An arginine on a β-strand was the most distinctive residue of this site, meeting the binder backbone to backbone. It belonged to the target, a DUF1433 domain-containing protein from Bacillaceae, and the binder was an antibody Fv. The structures were computed, so every effect on binding is a prediction rather than a measurement.

Target sequence: MNQQTYDDETIQKAMETAESYLKNNYKDIQSVEFDDKDFTSPMGGFLVTGKINGTAKFSVSMDNNFRVGSLGRGHGFPEEKDECKDKTCDY

Starting design: VH: EVQLVQSGAEVKKPGASVKVSCKASGYTFTDYDMHWVRQAPGQGLEWIGYIIPKFGLATYRRKFQGRVTMTADTSTSTVYMELSSLRSEDTAVYYCARVLPPSYFGNYFGYWGQGTLVTVSS VL: DVQVTQSPSSLSASVGDRVTITCRSSQSLLRSNGKNSLSWYLHKPGKAPQLLIYEASTRASGVPDRFSGSGSGTDFTLTISSLQPEDFATYYCQQYVQIKLTFGQGTKVEIK

Predicted complex (target, then binder):
């Protein structure tokens, strides 16, 4: 096994960070459901996936300091909050 | 060795759509995000957005939201960018560009396609 | 979006000159990991852009020593210590502090 090993608490923090990023930056996030899979990345960091509002897929990548590096949004994903269109809101 | 080979030049009328391809080789296609950047004549570089090929999920700059769609075909290691409702200001050279490290380390581009000229004229 | 603004927009120089280009950001590019999220590119007509510098000061593989980057936070500089004939091009800075990226407007370096 050549991947980094993370404890459950650290993986939970990555999931919480992804949820916080989504809720703080996007309108109308009613629910966040995480995929049941390994969110760790071979080069370190986390790649968290799931869906929001029961329908729209997401992926959130972040480093070991829980800073988001990329976001993927599927069909039907809500728009950014108005105050977050010109900057990333805190998460 | 990493290579990004784009489809050929396109001439389109206003209101049409264009779909540009970028075929990747020399690396594990699903490990890196693919960005699109354009340059209109006499203008600077303009970032359009990116696709995450592993999941087929994308993020776009707001001004292109609703007009651009990026897709990936992992069986051919090819990404596509489709821009609809074309106008004269969409005339540009379009580049695909791969991040040098995985995106969470930084989004800077070590590898670029050769560019695809899209001309929109009546 | 985070804006980056270059100065000057253009300059004329001779082979052998020291050239300095600045890039100013509307907000800090320093990330929590201590690295500045700024890159520099060289771009010639008809060619793809070429990465010169990333993380404000790290030269990309194969980039000559005459290219150097410096700065932190909001103010950054690209320096070409002794301009060569192949260096006449347009230079761009690019921020990646957030997931939505922006380029500076470019600085055209022309032969005098």
């Amino acid at each position: 096994m050549n991947q980094q090993t993370y404890d459950d608490e650290t993986i939970q923090k990555a999931m919480e960070t992804a949820e916080s990023y989504l809720k703080n930056n996007y309108k109308d996030i009613q629910s966040v459901e995480f995929d049941d899979k390994d969110f760790t990345s071979p080069m370190g960091g986390f790649l968290v996936t799931g869906k929001i509002n029961g329908t729209a897929k997401f992926s959130v990548s972040m480093d070991n300091n829980f800073r988001v590096g990329s976001l993927g949004r599927g069909h039907g994903f809500p728009e950014e909050k108005d105050e977050c269109k010109d900057k990333t809101c805190d998460y | 060795e990493v290579q990004l080979v784009q489809s050929g030049a396109e001439v389109k009328k206003p209101g049409a759509s264009v779909k540009v391809s970028c075929k990747a080789s020399g690396y594990t296609f699903t490990d890196y995000d693919m960005h699109w950047v354009r340059q209109a004549p006499g203008q600077g570089l303009e970032w359009i957005g990116y696709i995450i090929p592993k999941f087929g999920l994308a993020t776009y700059r707001r001004k292109f939201q609703g007009r651009v769609t990026m897709t990936a075909d992992t069986s051919t290691s090819t990404v596509y960018m489709e821009l609809s409702s074309l106008r004269s200001e969409d005339t540009a050279v379009y580049y695909c560009a791969r991040v040098l490290p995985p995106s969470y380390f930084g989004n800077y581009f070590g590898y670029w396609g050769q560019g695809t000229l899209v001309t929109v004229s009546s | 979006d985070v804006q980056v603004t270059q100065s000057p927009s253009s300059l004329s120089a001779s082979v052998g000159d020291r050239v300095t280009i600045t890039c100013r950001s509307s907000q800090s590019l320093l990330r929590s990991n201590g690295k500045n999220s700024l890159s520099w590119y060289l771009h010639k007509p008809g060619k793809a852009p070429q990465l010169l510098i990333y993380e404000a000061s790290t030269r990309a593989s194969g980039v000559p020593d005459r290219f150097s980057g410096s700065g932190s936070g909001t103010d950054f500089t690209l320096t070409i210590s002794s301009l060569q004939p192949e260096d006449f091009a347009t230079y761009y800075c690019q921020q990646y502090v957030q997931i939505k990226l922006t380029f500076g407007q470019g600085t055209k370096v022309e032969i005098k």

HC and LC mark residues of the binder's heavy and light chains, and unmarked residues are the target's. Numbering is sequential along each chain, not by an antibody scheme. Each candidate was made from the best design so far, called the parent.

## Candidate 1: HC A58S

The replacement HC A58S, in CDR-H2, was predicted to be helpful. Alanine and serine made the same backbone-to-backbone hydrogen bond with target Arg73, so the local contacts did not explain the gain. Elsewhere, HC Arg62 acquired a salt bridge to Glu80, which may have contributed. This candidate became the parent.

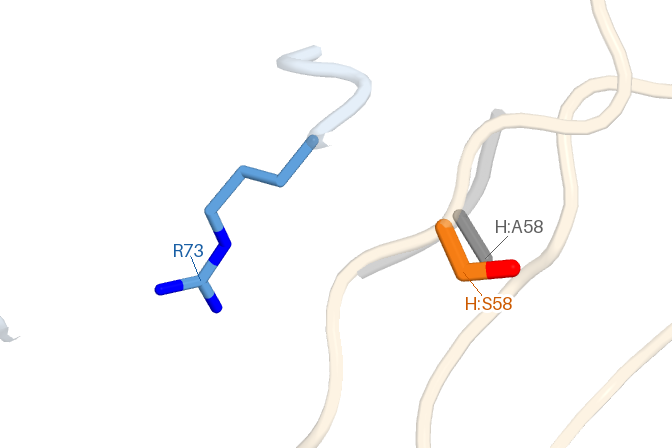
HC A58S beside target Arg73, with the old side chain in gray, the new one in orange and the target in blue. Each close-up shows one of several predicted models, with close polar atoms joined by dashes; the discussion ignores those that don't recur across predictions.

## Candidate 2: LC V97F

With LC V97F, in CDR-L3, predicted affinity hardly moved. Phenylalanine kept valine's backbone hydrogen bond to target Arg67 and also rested against that residue. Aromatic rings often pair well with arginine, but the added contact brought no evident benefit, and the parent was kept.

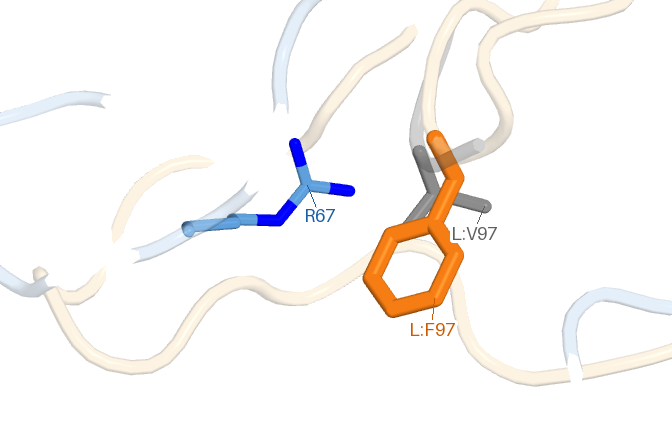
LC V97F with target Arg67.

## Candidate 3: HC S58F and LC N33L

Together, HC S58F and LC N33L were predicted to be harmless but no help. HC Phe58 retained the backbone bond to target Arg73 and added packing against Arg73, Gly74 and His75. In CDR-L1, LC Leu33 only grazed Asn65, as asparagine had. There was evidently room for a ring at HC 58, but neither replacement was carried forward.

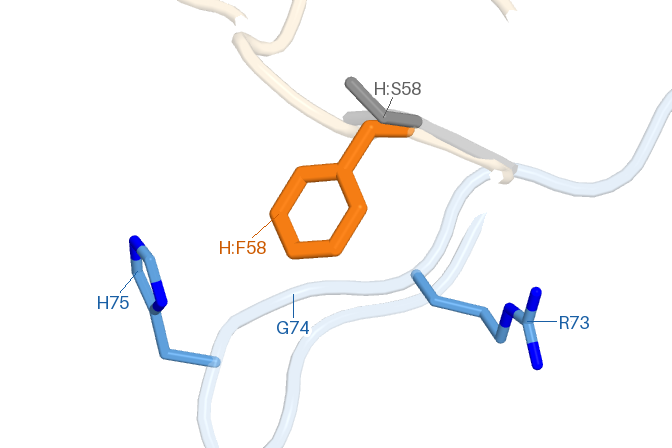
HC S58F with target Arg73, Gly74 and His75.

## Candidate 4: HC D33N

HC D33N, in CDR-H1, was expected to bind about as well as the parent, which stayed in place. Both side chains made only glancing contact with target Ser70, suggesting that the charge mattered little. Farther off, LC Gln98 gained a hydrogen bond to Thr88 and HC Tyr104 lost its packing against Gly44.

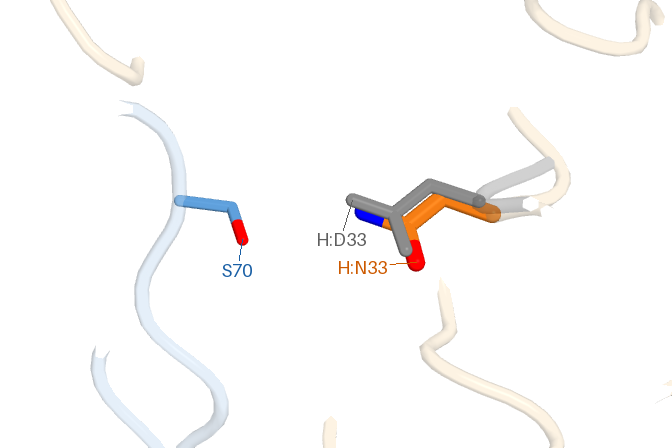
HC D33N next to target Ser70.

## Candidate 5: LC Q98D

Predicted affinity increased greatly with LC Q98D, in CDR-L3. Glutamine had lain against target Lys87 and Thr88 and hydrogen-bonded to the Thr88 backbone. Aspartate gave up that packing but bonded to both the backbone and the side chain of Thr88. A short carboxylate is a good hydrogen-bond acceptor, and its charge may have suited a loop carrying lysines. Although HC Arg62 lost its salt bridge to Glu80, this candidate became the parent.

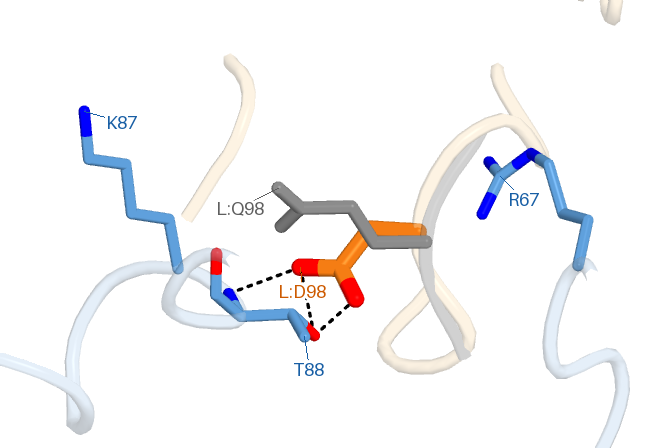
LC Q98D with target Arg67, Lys87 and Thr88.

## Candidate 6: HC I52Y and HC S58Q

When HC I52Y and HC S58Q were combined in CDR-H2, the modelled interface deteriorated sharply. HC Ile52 had lightly brushed target Ser59, Ser70, Leu71 and Gly72, whereas tyrosine leaned on Leu47, and HC Phe55 lost its packing against Ser59. HC Gln58 kept the backbone bond to Arg73. The bulky tyrosine may have disturbed the loop's fit, but neither replacement was tested alone. Both were dropped.

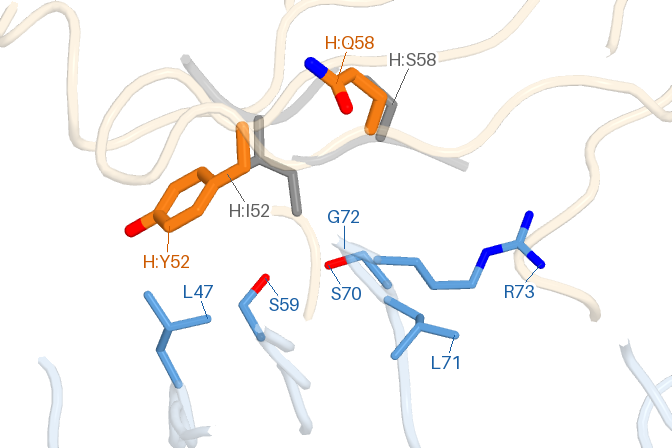
HC S58Q and HC I52Y among target Leu47, Ser59 and Ser70 through Arg73.

## Candidate 7: HC F105V and LC N33S

The pair HC F105V and LC N33S left predicted affinity about level. HC Phe105, in CDR-H3, had only skimmed target Met43, as LC Asn33 had Asn65, and neither smaller residue held a lasting contact. HC Tyr50 also lost packing against Ser70, and HC Tyr104 its hydrogen bond to Ser41. The replaced side chains appeared dispensable, and the parent remained.

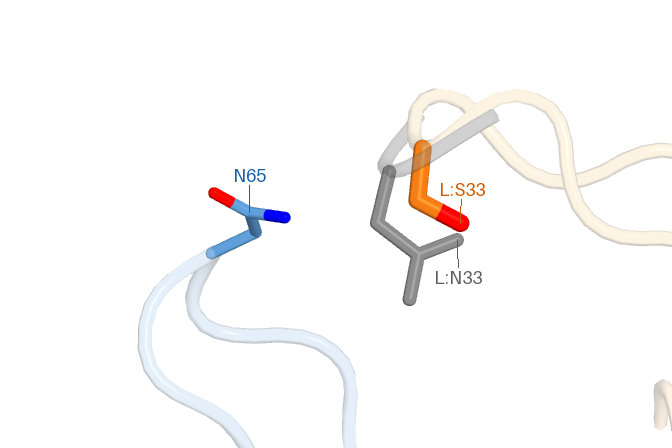
LC N33S near target Asn65.

## Candidate 8: HC L57S

HC L57S, in CDR-H2, was expected to be a weaker binder. Leucine had spanned two target strands, touching Lys57 and Phe58 on one and Gly72 and Arg73 on the other. Serine reached only Arg73, packing there and hydrogen-bonding to its backbone. Neighbours shifted too, with HC Phe55 leaving Leu47 and Thr49 for Phe58 and Gly72. The polar bond apparently could not repay the lost nonpolar coverage, so leucine stayed.

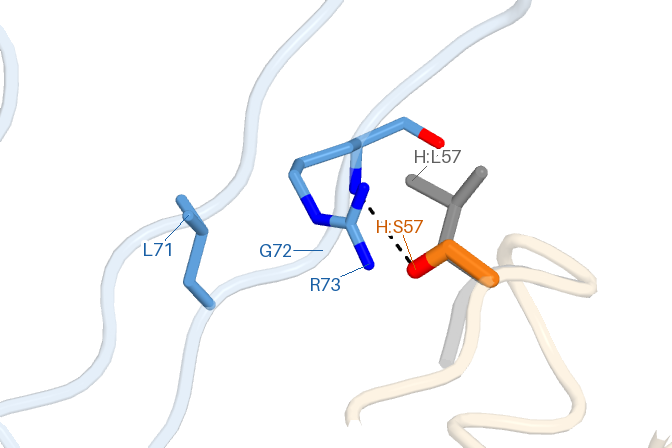
HC L57S with target Leu71, Gly72 and Arg73, the old binder overlaid on the new pose.

## Candidate 9: LC N33Q

LC N33Q was predicted to be neutral. The longer amide reached target Asn65, turning a faint contact into packing and a hydrogen bond, while LC Arg31 lost its salt bridge to Asp63. Gain and loss may have cancelled, or both may have mattered little. The parent was unchanged.

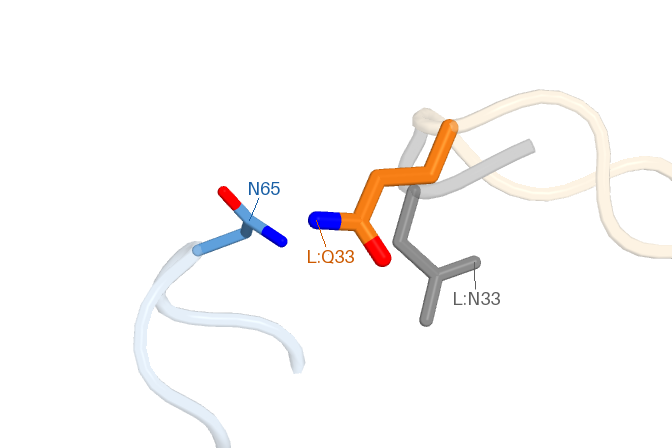
LC N33Q with target Asn65.

## Candidate 10: HC S58T and LC N33D

With HC S58T and LC N33D, the modelled interface improved. Their own contacts did not show why: threonine kept the backbone bond to target Arg73, and aspartate still only grazed Asn65. Elsewhere, LC Gln27 gained a hydrogen bond to the Thr88 backbone, and LC Asp1 rearranged its backbone bonding to include Lys85 as well as Asp86. HC Tyr50 lost packing against Ser70, and LC Arg31 its bridge to Asp63. Neither replacement could be credited alone, and both entered the new parent.

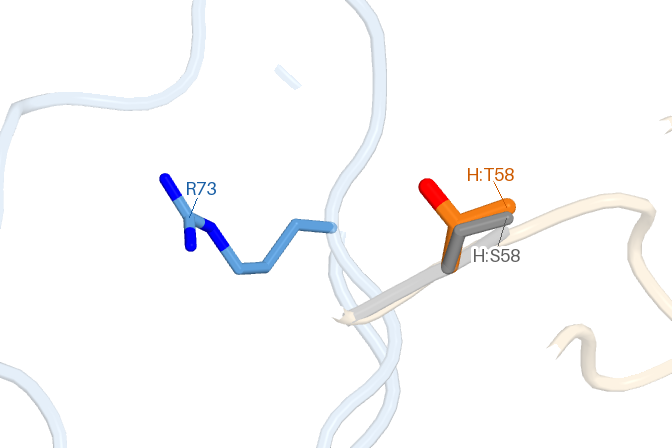
HC S58T beside target Arg73.

## Candidate 11: HC T58A

Restoring alanine through HC T58A was predicted to be harmless. The hydrogen bond to target Arg73 persisted, as it needed only main-chain atoms. In this background the threonine side chain therefore seemed to add little, even though serine had earlier outranked alanine. With no gain from the change, the parent kept threonine.

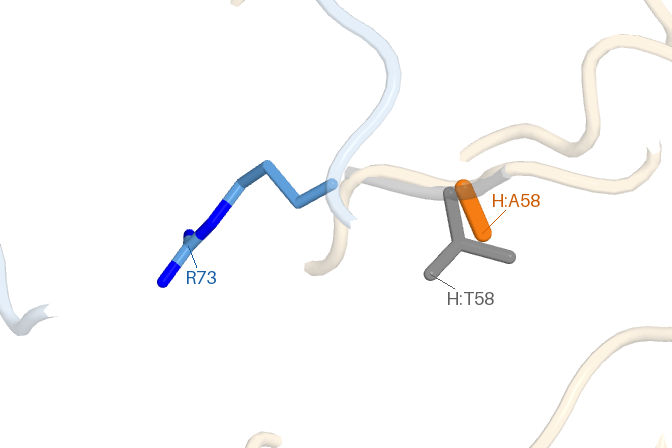
HC T58A beside target Arg73.

## Candidate 12: HC L57A

Predicted affinity decreased steeply with HC L57A. In this parent, leucine covered target Lys57, Phe58, Ser59, Gly72 and Arg73, of which alanine retained only Gly72. A methyl group could neither span the strands nor offer serine's hydrogen bond, which may explain the size of the penalty. The replacement was discarded.

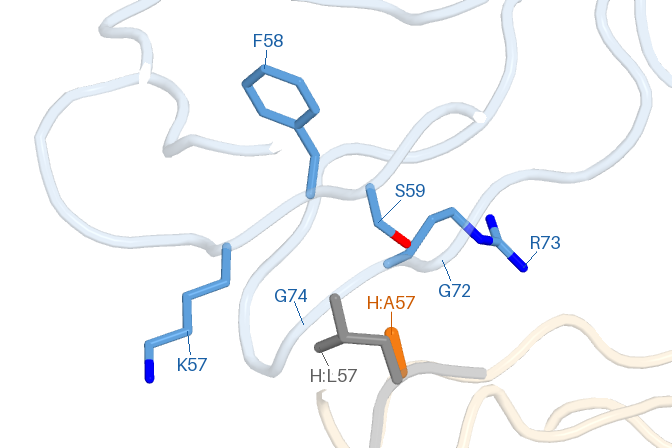
HC L57A facing target Lys57 through Ser59 and Gly72 through Gly74.

## Candidate 13: HC L57Q

HC L57Q was predicted to be harmful and was not kept. Glutamine preserved packing against target Phe58, Gly72 and Arg73 and hydrogen-bonded to the backbone and side chain of Ser59, but it lost Lys57. An amide must shed water to enter an interface, and the new bonds probably repaid only part of that cost.

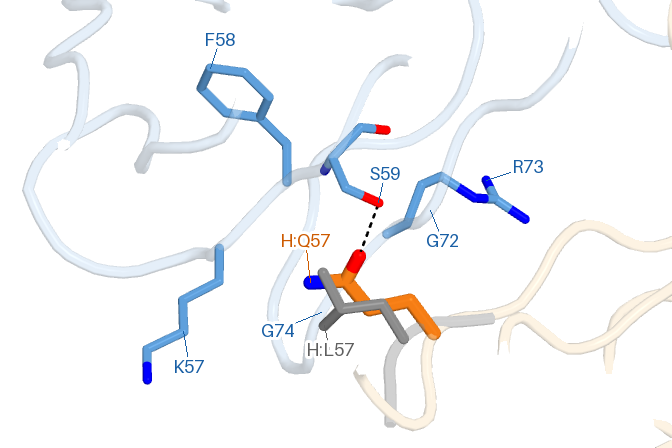
HC L57Q with target Lys57 through Ser59 and Gly72 through Gly74.

## Candidate 14: HC T59L

After HC T59L, in CDR-H2, the modelled interface was about as good as before. Threonine's hydrogen bond to the backbone of target Leu71 gave way to leucine packing against Arg73. Here a nonpolar contact seemed able to stand in for a polar one. The parent was retained.

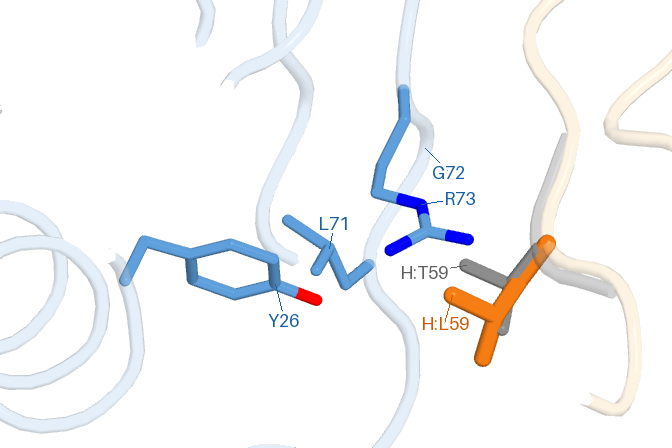
HC T59L among target Tyr26, Leu71, Gly72 and Arg73.

## Candidate 15: HC L57E

HC L57E was expected to be a much weaker binder. Glutamate hydrogen-bonded to target Ser59 and lay against Gly72 and Arg73, but lost Lys57 and Phe58 and formed no salt bridge with either basic residue. The neighbouring backbone bond from HC Thr58 to Arg73 also disappeared. Partly burying an unpaired charge was a likely cause of the penalty, and leucine remained.

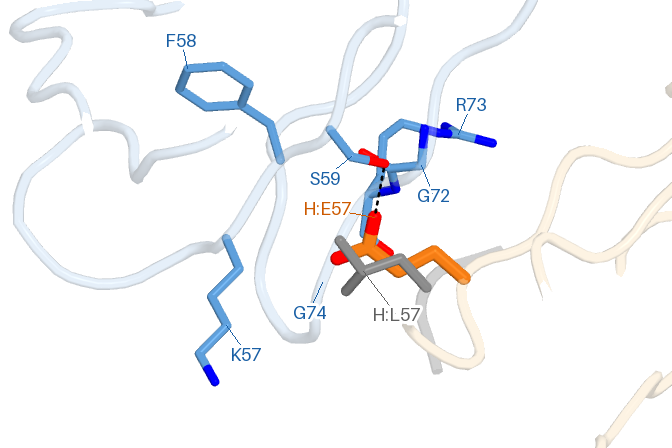
HC L57E opposite target Lys57 through Ser59 and Gly72 through Gly74.

## Candidate 16: LC D98R

The charge reversal LC D98R was predicted to be very harmful. In this parent, aspartate hydrogen-bonded to target Tyr21 and sat against Thr88. Arginine kept the Thr88 contact and made a salt bridge to Asp90, but the Tyr21 bond was lost, as was the bond from LC Gln27 to the Thr88 backbone. Taken with the glutamine comparison, this suggested a preference for a short, acidic side chain. Aspartate stayed.

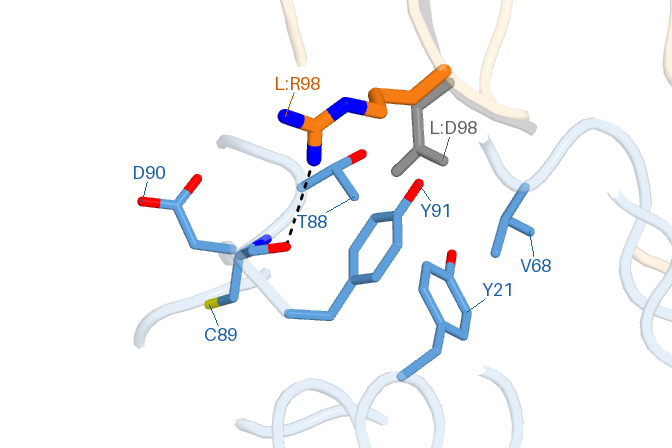
LC D98R with target Tyr21, Val68 and Thr88 through Tyr91.

## Candidate 17: HC T59S and HC N107R

Combining HC T59S with HC N107R greatly decreased predicted affinity. Serine lost threonine's hydrogen bond to the target Leu71 backbone and only brushed Leu71 and Arg73. In CDR-H3, arginine kept asparagine's bond to the Gly69 backbone and added packing there. Serine, unlike leucine, offered little in exchange for the lost bond, and a long cation may have fitted poorly by Gly69. The two effects could not be separated, and neither replacement was kept.

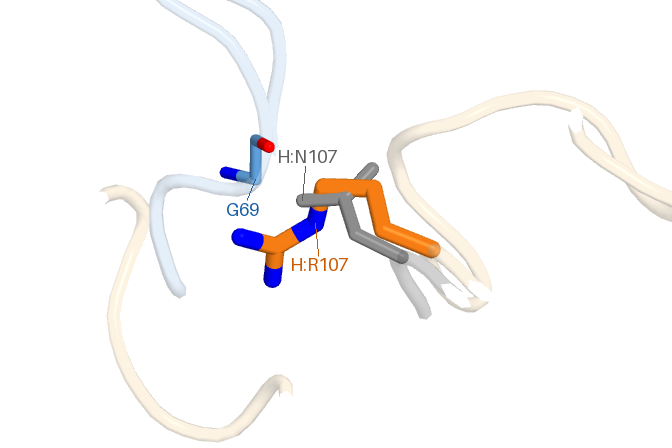
HC N107R next to target Gly69.

## Candidate 18: HC Y104F and LC K100E

With HC Y104F and LC K100E, the modelled interface deteriorated severely. In CDR-H3, tyrosine had hydrogen-bonded to target Ser41 and the Gly44 backbone, while packing against both and against Ser61 and Met62. Phenylalanine, lacking the hydroxyl, only rested against Leu47 and Ser61. In CDR-L3, lysine's salt bridge to Glu80 vanished, and the glutamate, now alike in charge, found no stable partner. Either loss or both could have been responsible, and the parent stood.

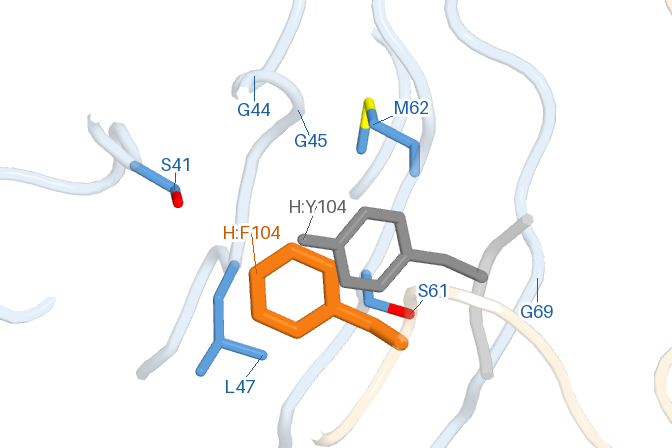
HC Y104F among target Ser41, Gly44, Gly45, Leu47, Ser61, Met62 and Gly69.

## The resulting design

Candidate 10 was the best overall and was expected to be a much stronger binder than the starting design. It differed from the start by HC A58T, LC N33D and LC Q98D, and its interface was modelled with confidence.

Final design: VH: EVQLVQSGAEVKKPGASVKVSCKASGYTFTDYDMHWVRQAPGQGLEWIGYIIPKFGLTTYRRKFQGRVTMTADTSTSTVYMELSSLRSEDTAVYYCARVLPPSYFGNYFGYWGQGTLVTVSS VL: DVQVTQSPSSLSASVGDRVTITCRSSQSLLRSDGKNSLSWYLHKPGKAPQLLIYEASTRASGVPDRFSGSGSGTDFTLTISSLQPEDFATYYCQQYVDIKLTFGQGTKVEIK

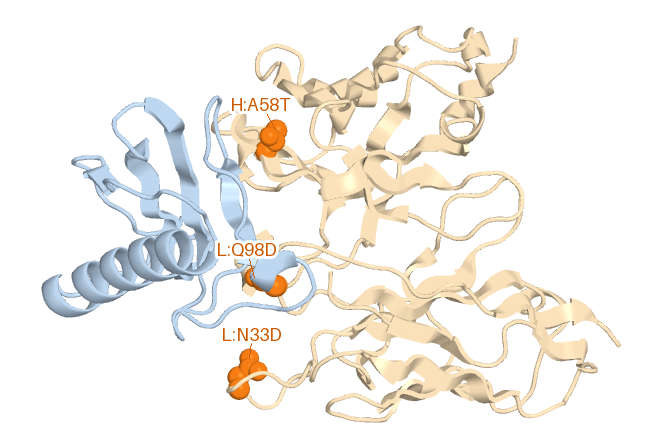
The whole final complex, with the target in pale blue, the binder in pale orange and the side chains that differ from the start as orange spheres.

## What the target wanted

The predictions favored two side chains most clearly: a nonpolar leucine at HC 57, spanning the strands that carried target Phe58 and Arg73, and a short, acidic aspartate at LC 98, near Tyr21 and Thr88. Small, polar or acidic residues at HC 57 and arginine at LC 98 all lowered predicted affinity, even when they made new bonds.

HC 58 bonded to Arg73 through its backbone and accepted varied side chains, while HC 59 accepted threonine or leucine. The replacements tried at HC 33, HC 105, LC 33 and LC 97 were also tolerated.

On the weaker evidence of paired replacements, the predictions favored keeping a hydrogen-bonding tyrosine at HC 104, a positive lysine at LC 100 opposite Glu80, isoleucine at HC 52 and asparagine at HC 107. They cautioned against removing the hydroxyl at HC 104, placing an acid opposite Glu80, and adding bulk at HC 52 or HC 107.